# Fitting a minibinder to a tetratricopeptide repeat protein

How does a small protein grip helices on which acidic side chains sit right beside nonpolar ones? It must cover the greasy groups without leaving nearby charges cut off from water and short of partners. That is the problem posed by our target, a bacterial tetratricopeptide repeat group 5 domain-containing protein.

Target sequence: MSQATAVDGIAAAVSLRSEGRDEEARDLLLELRSQHPDDALINLQCAWVHDRLGLEKEAVPFYEKAIHLGLDGEHLRSALLGLGSTLRALGQYERAFETLSSGADQFPDDKAMQVFLALAMYNTGSAKEACETLLRLLIATTRDESIAAYQAALEIYAKDLDATW

Starting minibinder, 66 residues: ERLFHLPLTPRQREALEEYLANGFEPTEEILYGRTPSAYYIRFVVRRMERDPDGTLAELREALERR

Co-folded model of the target and the binder:
């Protein structure tokens, strides 16, 4: 009964957001959350709508609650990436690093996660490792022939940016 | 400045437990690893060197969770 209402409410909030009515979607999601405080998806929707409204500080506790309540699959991946990006935008670099490390650990094939992780590594004093990560990503994704021509050398530097021989 | 706002992943937990069991000596994986866990745990180790009492308290709390 309450769970069926939560599903219908989420659908209504998503419809409002698709129409650009983000403030109304937020008000609806906050009301749904008051009735279903431990629903992971409602908390995640609250996080997303606050991010859309530029209320990043308010989004953070909703992300964290959703993750603690037990997200999995695409929802967990998206929550960890979103939280990490939001924390970084707020200048909370160590928390962003923790979050993005957790996400990259659980979703090792997510290249966007690795990009944001590298940014957080830079922000927290691991610039060498950040460059190595970004080089590895560049090698893996480039379609530029001039960059690809140097793949062997770039792989050496992606393992140790300071390599000499 | 607080660490461990999220549950530890199994890989993170294992690495941190090994670090403690080794008497706060980083393993080769922590020192030289190229995985996301290795990068983050290395950051935790540097924090331990800078603020051992505060970091240890946070680490023990995180390991006791779950």
């Amino acid at each position: 009964m309450s769970q069926a209402t939560a599903v219908d409410g989420i659908a209504a909030a998503v419809s409002l957001r698709s129409e650009g009515r983000d403030e109304e979607a937020r008000d609806l999601l906050l009301e749904l959350r008051s009735q279903h405080p431990d629903d992971a998806l409602i908390n995640l929707q609250c996080a997303w709508v606050h991010d859309r409204l530029g209320l990043e500080k308010e989004a953070v506790p909703f992300y964290e609650k959703a993750i603690h309540l037990g997200l999995d699959g695409e929802h967990l991946r998206s929550a960890l990436l979103g939280l990490g990006s939001t924390l970084r935008a707020l200048g909370q670099y160590e928390r962003a690093f923790e979050t993005l490390s957790s996400g990259a650990d659980q979703f090792p094939d997510d290249k966007a996660m690795q990009v944001f992780l590298a940014l957080a590594m830079y922000n927290t004093g691991s610039a060498k490792e950040a460059c190595e990560t970004l080089l590895r990503l560049l090698i893996a994704t480039t379609r530029d022939e001039s960059i690809a021509a140097y793949q062997a050398a770039l792989e050496i530097y992606a393992k140790d940016l300071d390599a000499t021989w | 400045e607080r660490l461990f706002h999220l549950p530890l992943t199994p890989r993170q937990r294992e690495a941190l437990e090994e670090y403690l069991a080794n008497g706060f000596e980083p393993t080769e994986e922590i020192l030289y690893g190229r995985t996301p866990s290795a990068y983050y745990i290395r950051f935790v180790v540097r924090r331990m060197e800078r603020d051992p009492d505060g970091t240890l308290a946070e680490l023990r709390e995180a390991l006791e969770r779950r």

All structures and outcomes here are computed, and none has been checked by experiment. Each trial mutates the parent sequence, meaning the best binder so far. Residues belong to the binder unless identified as the target's.

## Trial 1: E17R + Y40F

E17, in helix 1, has no steady target contact, while Y40, in helix 3, rests against target F97, E98 and S101. What comes of reversing a charge and removing a hydroxyl?

Prediction: The variant ranks lower and is set aside. It has no reliable modelled pose, so contacts cannot tell us which mutation matters.

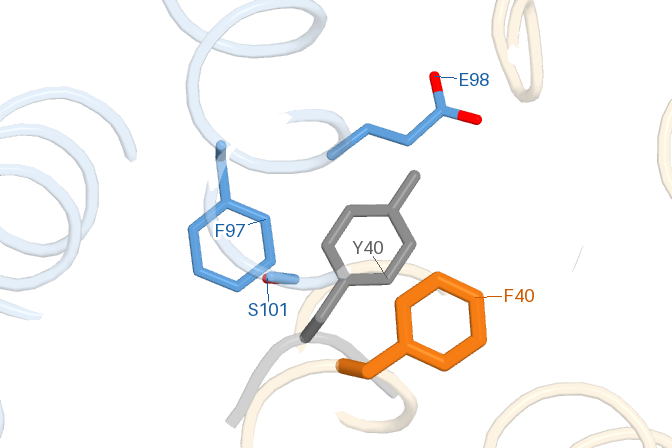
Y40F beside target F97, E98 and S101, with the old side chain gray, the new one orange and target residues blue. In every panel, a dashed line is a polar contact in that particular model; some don't hold up in repeat predictions, and the text doesn't count them.

## Trial 2: H5Y + R50N

H5, in the N-terminal loop, touches target R95 and makes a backbone hydrogen bond to target E98. R50, in helix 3, has no lasting partner. Does a larger ring suit the loop?

Prediction: Predicted affinity is about unchanged, and the parent sequence stays. Y5 keeps the backbone bond, reaches target E64, and hydrogen-bonds to target T99 and the backbone of target R95. Extra contacts need not improve a design.

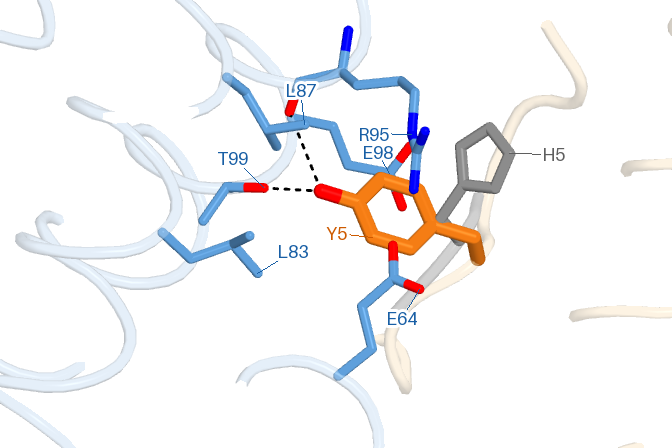
H5Y among target E64, R95, E98 and T99.

## Trial 3: L6M + S37A

Loop residue L6 nestles against target I67, L83 and T99, and S37, in helix 3, hydrogen-bonds to target D105. How do a flexible methionine and a simple methyl compare?

Prediction: The pair is predicted to improve binding and enters the parent sequence. M6 touches target I67 and E98, keeping a backbone bond to the latter, while A37 only grazes target D105. H5 gains a hydrogen bond to target E98, and P7 leaves target H68. The loop may sit more favorably, but neither mutation can be credited alone.

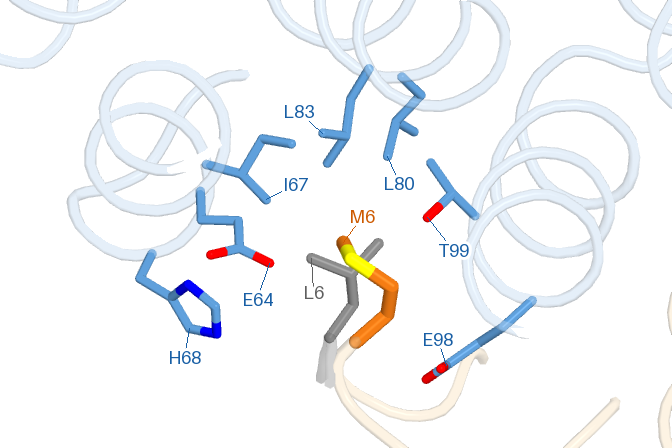
L6M near target I67, L83, E98 and T99.

## Trial 4: L3Y + Y40F

Loop residue L3 just brushes target E98, and Y40 covers target F97, E98 and S101. What if one site gains a tyrosine as the other loses one?

Prediction: Predicted affinity falls sharply. Y3 meets target E94, but F40 makes only faint contact, P36 loses target S101 and L117, and H5 loses its added bond. Helix 3 may be less well seated.

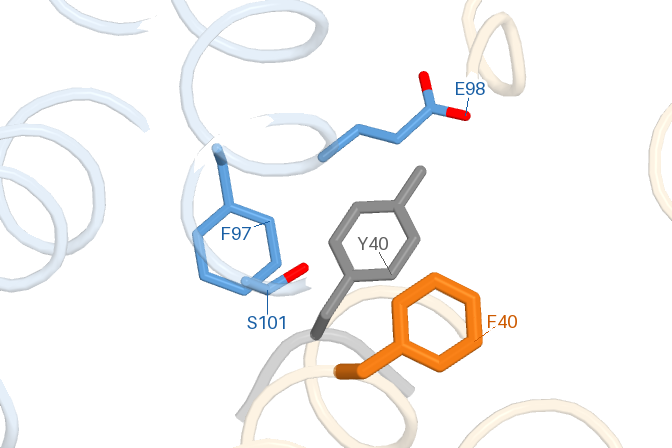
Y40F with target F97, E98 and S101.

## Trial 5: M6N + R46Y

M6 lies against target I67 and E98, while R46, in helix 3, hydrogen-bonds to target S126. Can an amide and a phenol take their places?

Prediction: This is a far poorer predicted binder, with no dependable pose. Asparagine may be too polar for the patch around target I67, though losing R46 could also contribute.

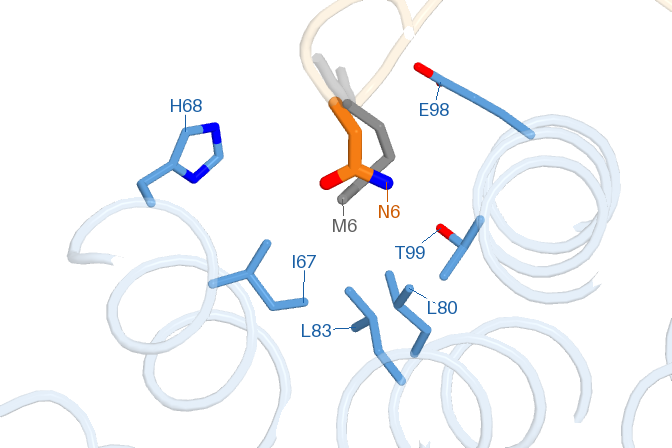
M6N laid onto the earlier design's pose, near target I67, L83 and E98.

## Trial 6: L3Y + F24G

L3 hardly reaches target E98, and F24, in another loop, has no stable contact. Do such peripheral positions matter?

Prediction: The design ranks far lower. Y3 and G24 engage the target no further, yet P36 loses target S101 and L117, and Y39 loses target F97. The same P36 losses accompany L3Y in trial 4, casting suspicion on it, although glycine may also loosen the fold.

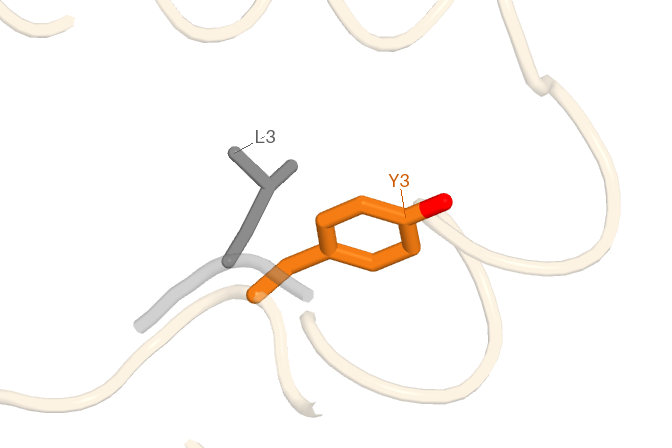
L3Y, with no target residue close enough to draw.

## Trial 7: R34L + Y40Q

Loop residue R34 leans on target K159, close to the like charge of target R136. Y40 spans target F97, E98 and S101. What follows from removing both the charge and the ring?

Prediction: The mutations are predicted to impair binding severely, and no trustworthy pose emerges. Any relief from repulsion is perhaps outweighed by losing the broad aromatic face.

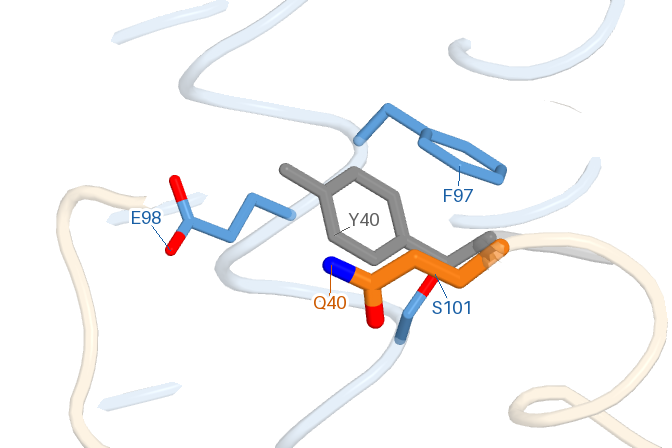
Y40Q beside target F97, E98 and S101.

## Trial 8: H5Y + T9Y

H5 touches target R95 and bonds to target E98. Loop residue T9 fits against target S102, D105 and Q106, hydrogen-bonding to the aspartate. How do two tyrosines fare?

Prediction: Predicted affinity falls steeply, and the binder's placement becomes uncertain. Since H5Y is tolerated in trial 2, the likelier cause is T9Y, whose ring may not fit where threonine does.

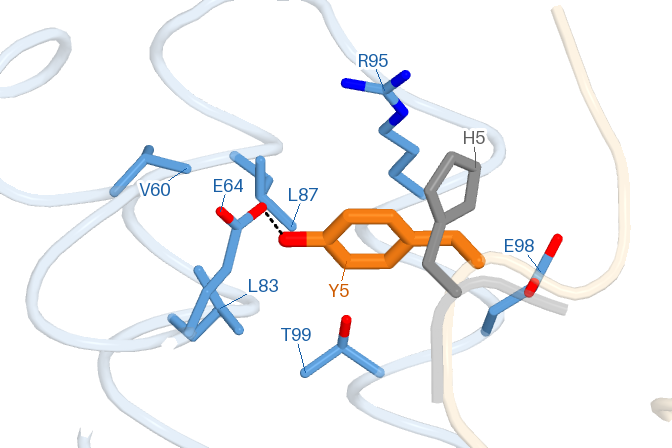
H5Y near target E64, R95, E98 and T99.

## Trial 9: M6K + T9H

M6 contacts target I67 and E98, and T9 bonds to target D105. Are lysine and histidine suitable neighbors for these acids?

Prediction: The variant ranks far lower and lacks a convincing pose. Lysine may bring charge into partly nonpolar surroundings, and histidine may miss threonine's bonding geometry.

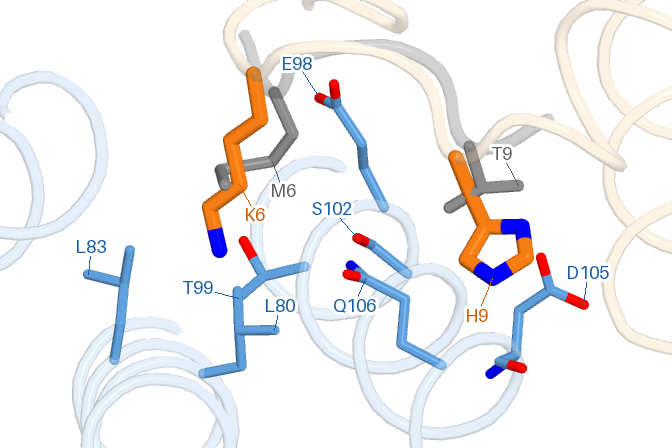
M6K + T9H laid onto the earlier design's pose, near target L83, E98, S102 and D105.

## Trial 10: F43D + R46M

In helix 3, F43 lies on target E94 and F97, and R46 bonds to target S126. What do an acid and a thioether do here?

Prediction: They make a much poorer predicted binder, which cannot be placed with confidence. Aspartate plausibly both sacrifices aromatic packing and repels target E94, but the share due to R46M is unknown.

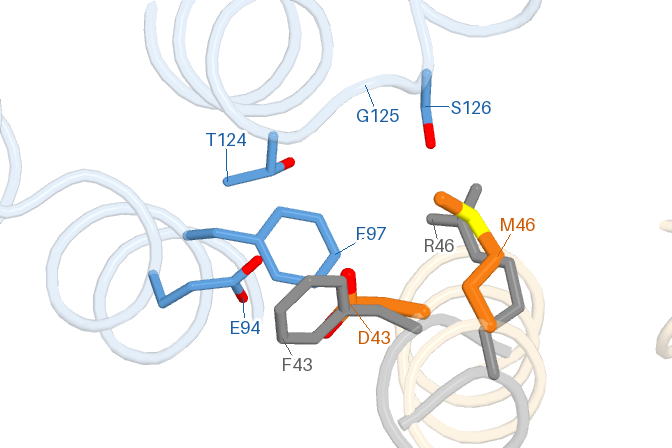
F43D + R46M facing target E94, F97 and S126.

## Trial 11: A37S + M48A

A37 skims target D105, while M48, also in helix 3, has no steady target partner. Does restoring the serine make a difference?

Prediction: The ranking is about level, so the parent sequence is retained. S37 bonds to target D105 again and M6 gains target T99, but P36 loses target D105 and R46 loses target S126. These changes may cancel.

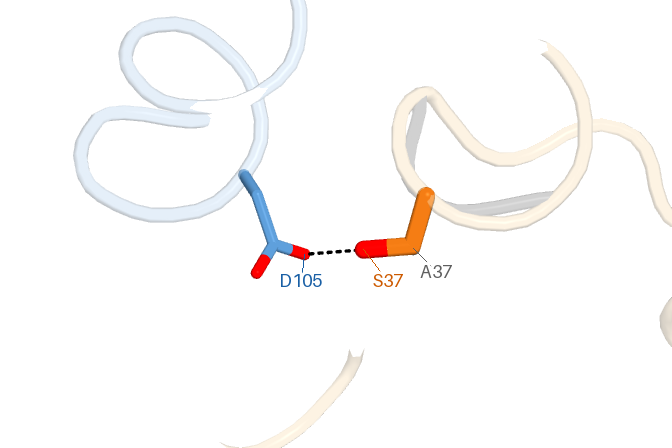
A37S next to target D105.

## Trial 12: Y40F + I41A

Y40 sits on target F97, E98 and S101, while its neighbor I41 makes no persistent contact. How does phenylalanine behave in this pairing?

Prediction: Predicted affinity holds roughly steady, and the parent sequence stays. F40 keeps the same partners, although H5 loses a bond to target E98 and Y39 slips off target F97. The hydroxyl appears dispensable here, so the setbacks in trials 1 and 4 may depend on the accompanying mutations.

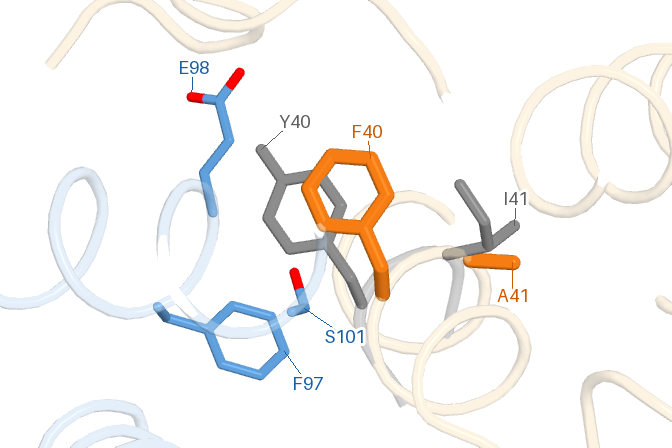
Y40F + I41A with target F97, E98 and S101.

## Trial 13: H5D + R46L

H5 engages target R95 and E98, and R46 bonds to target S126. What happens with aspartate between those opposite charges and leucine replacing arginine?

Prediction: This combination is predicted to impair binding greatly, leaving no credible pose. D5 might be repelled by target E98, and leucine's side chain cannot hydrogen-bond.

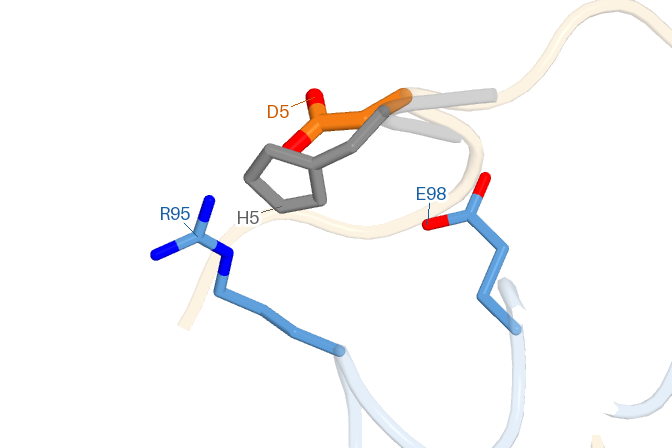
H5D beside target R95 and E98.

## Trial 14: T9Y + Y40W

T9 meets target S102, D105 and Q106, and Y40 meets target F97, E98 and S101. Is there room for larger rings?

Prediction: The design ranks far lower, with its pose unresolved. T9Y is again a suspect, so tryptophan cannot be judged separately.

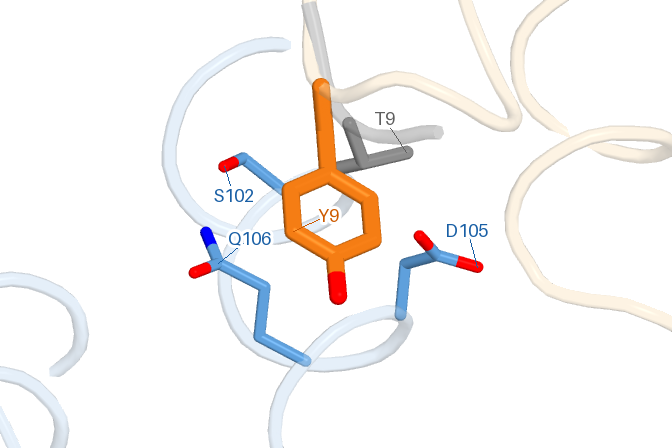
T9Y near target S102, D105 and Q106.

## Trial 15: M6K + P36I

M6 touches target I67 and E98. P36, early in helix 3, tucks against target S101, A104, D105 and L117. How do lysine and isoleucine compare?

Prediction: Predicted affinity falls a long way, and no clear pose remains. Isoleucine may disturb proline's compact fit, but M6K also features in trial 9 and could explain the loss itself.

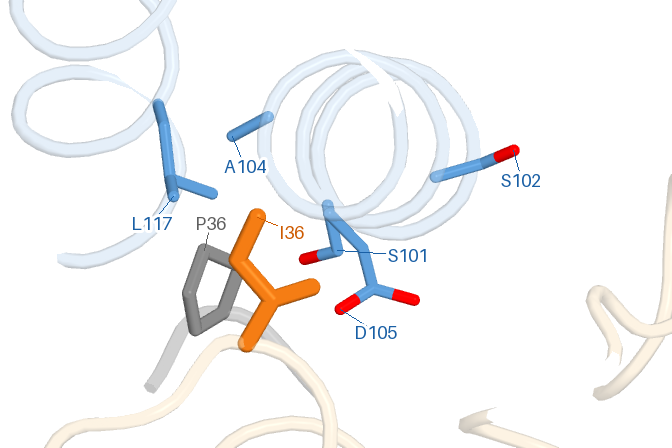
P36I laid onto the earlier design's pose, among target S101, A104, D105 and L117.

## Trial 16: M6L + A15L

M6 rests on target I67 and E98, while A15, in helix 1, has no regular target contact. What does leucine do at both positions?

Prediction: The variant is a better predicted binder and becomes the parent sequence. L6 lies against target E98 and T99 and keeps its backbone bond, L15 stays off the interface, and R11 loses its salt bridge to target D105. The contacts offer no clear explanation, though better packing within the binder is possible.

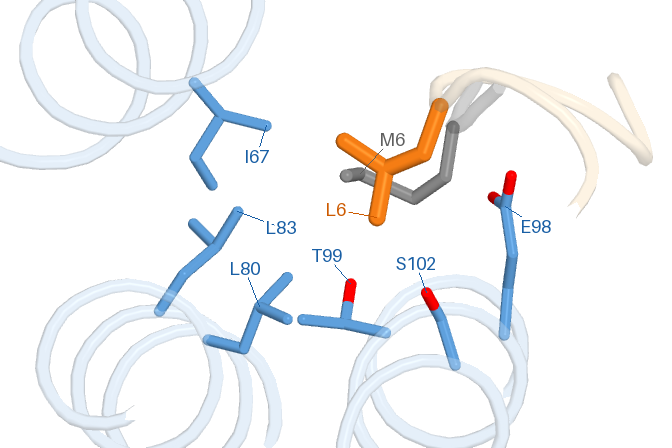
M6L near target I67, L83, E98 and T99.

## Trial 17: P7L + E64R

Neither loop residue P7 nor the binder's E64, in helix 4, now touches the target steadily. What results from freeing the backbone and reversing a charge?

Prediction: Predicted affinity rises, and both mutations are kept. Neither L7 nor R64 gains a lasting contact, so the interface does not explain the improvement.

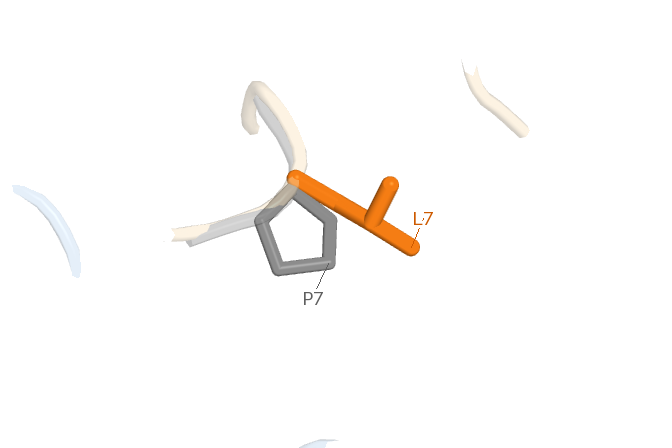
P7L, with no target residue near enough to show.

## What this target wants from a binder

The best design comes from trial 17. It carries P7L + A15L + S37A + E64R, ranks far higher than the start, and has a confidently modelled interface.

Final sequence: ERLFHLLLTPRQRELLEEYLANGFEPTEEILYGRTPAAYYIRFVVRRMERDPDGTLAELREALRRR

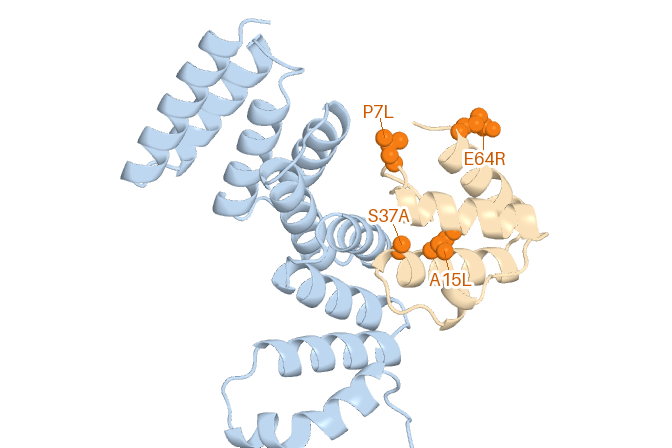
The final complex, with the target pale blue, the binder pale orange and side chains that differ from the start as orange spheres.

The predictions favor an interface carried by the N-terminal loop and helix 3. Because mutations come in pairs, each positional preference is an inference. In the loop, they favor histidine or tyrosine at 5, beside target R95 and E98, leucine or methionine at 6, and a compact threonine at 9 bonding to target D105.

In helix 3, they favor proline at 36, tyrosine or possibly phenylalanine at 40, and phenylalanine at 43, with both aromatic rings on target F97. Alanine or serine serves at 37, and arginine at 46 reaches target S126. Y39 also covers target F97, while R42 and R47 form salt bridges with target E129 and E94 respectively, though no trial varies these positions.

The predictions disfavor designs with aspartate at 5 or 43, polar or charged side chains at 6, rings at 9, tyrosine at 3, glutamine at 40, or the tested replacements for P36 and R46. The modelled gains come with the central contacts preserved and with changes that are conservative or peripheral.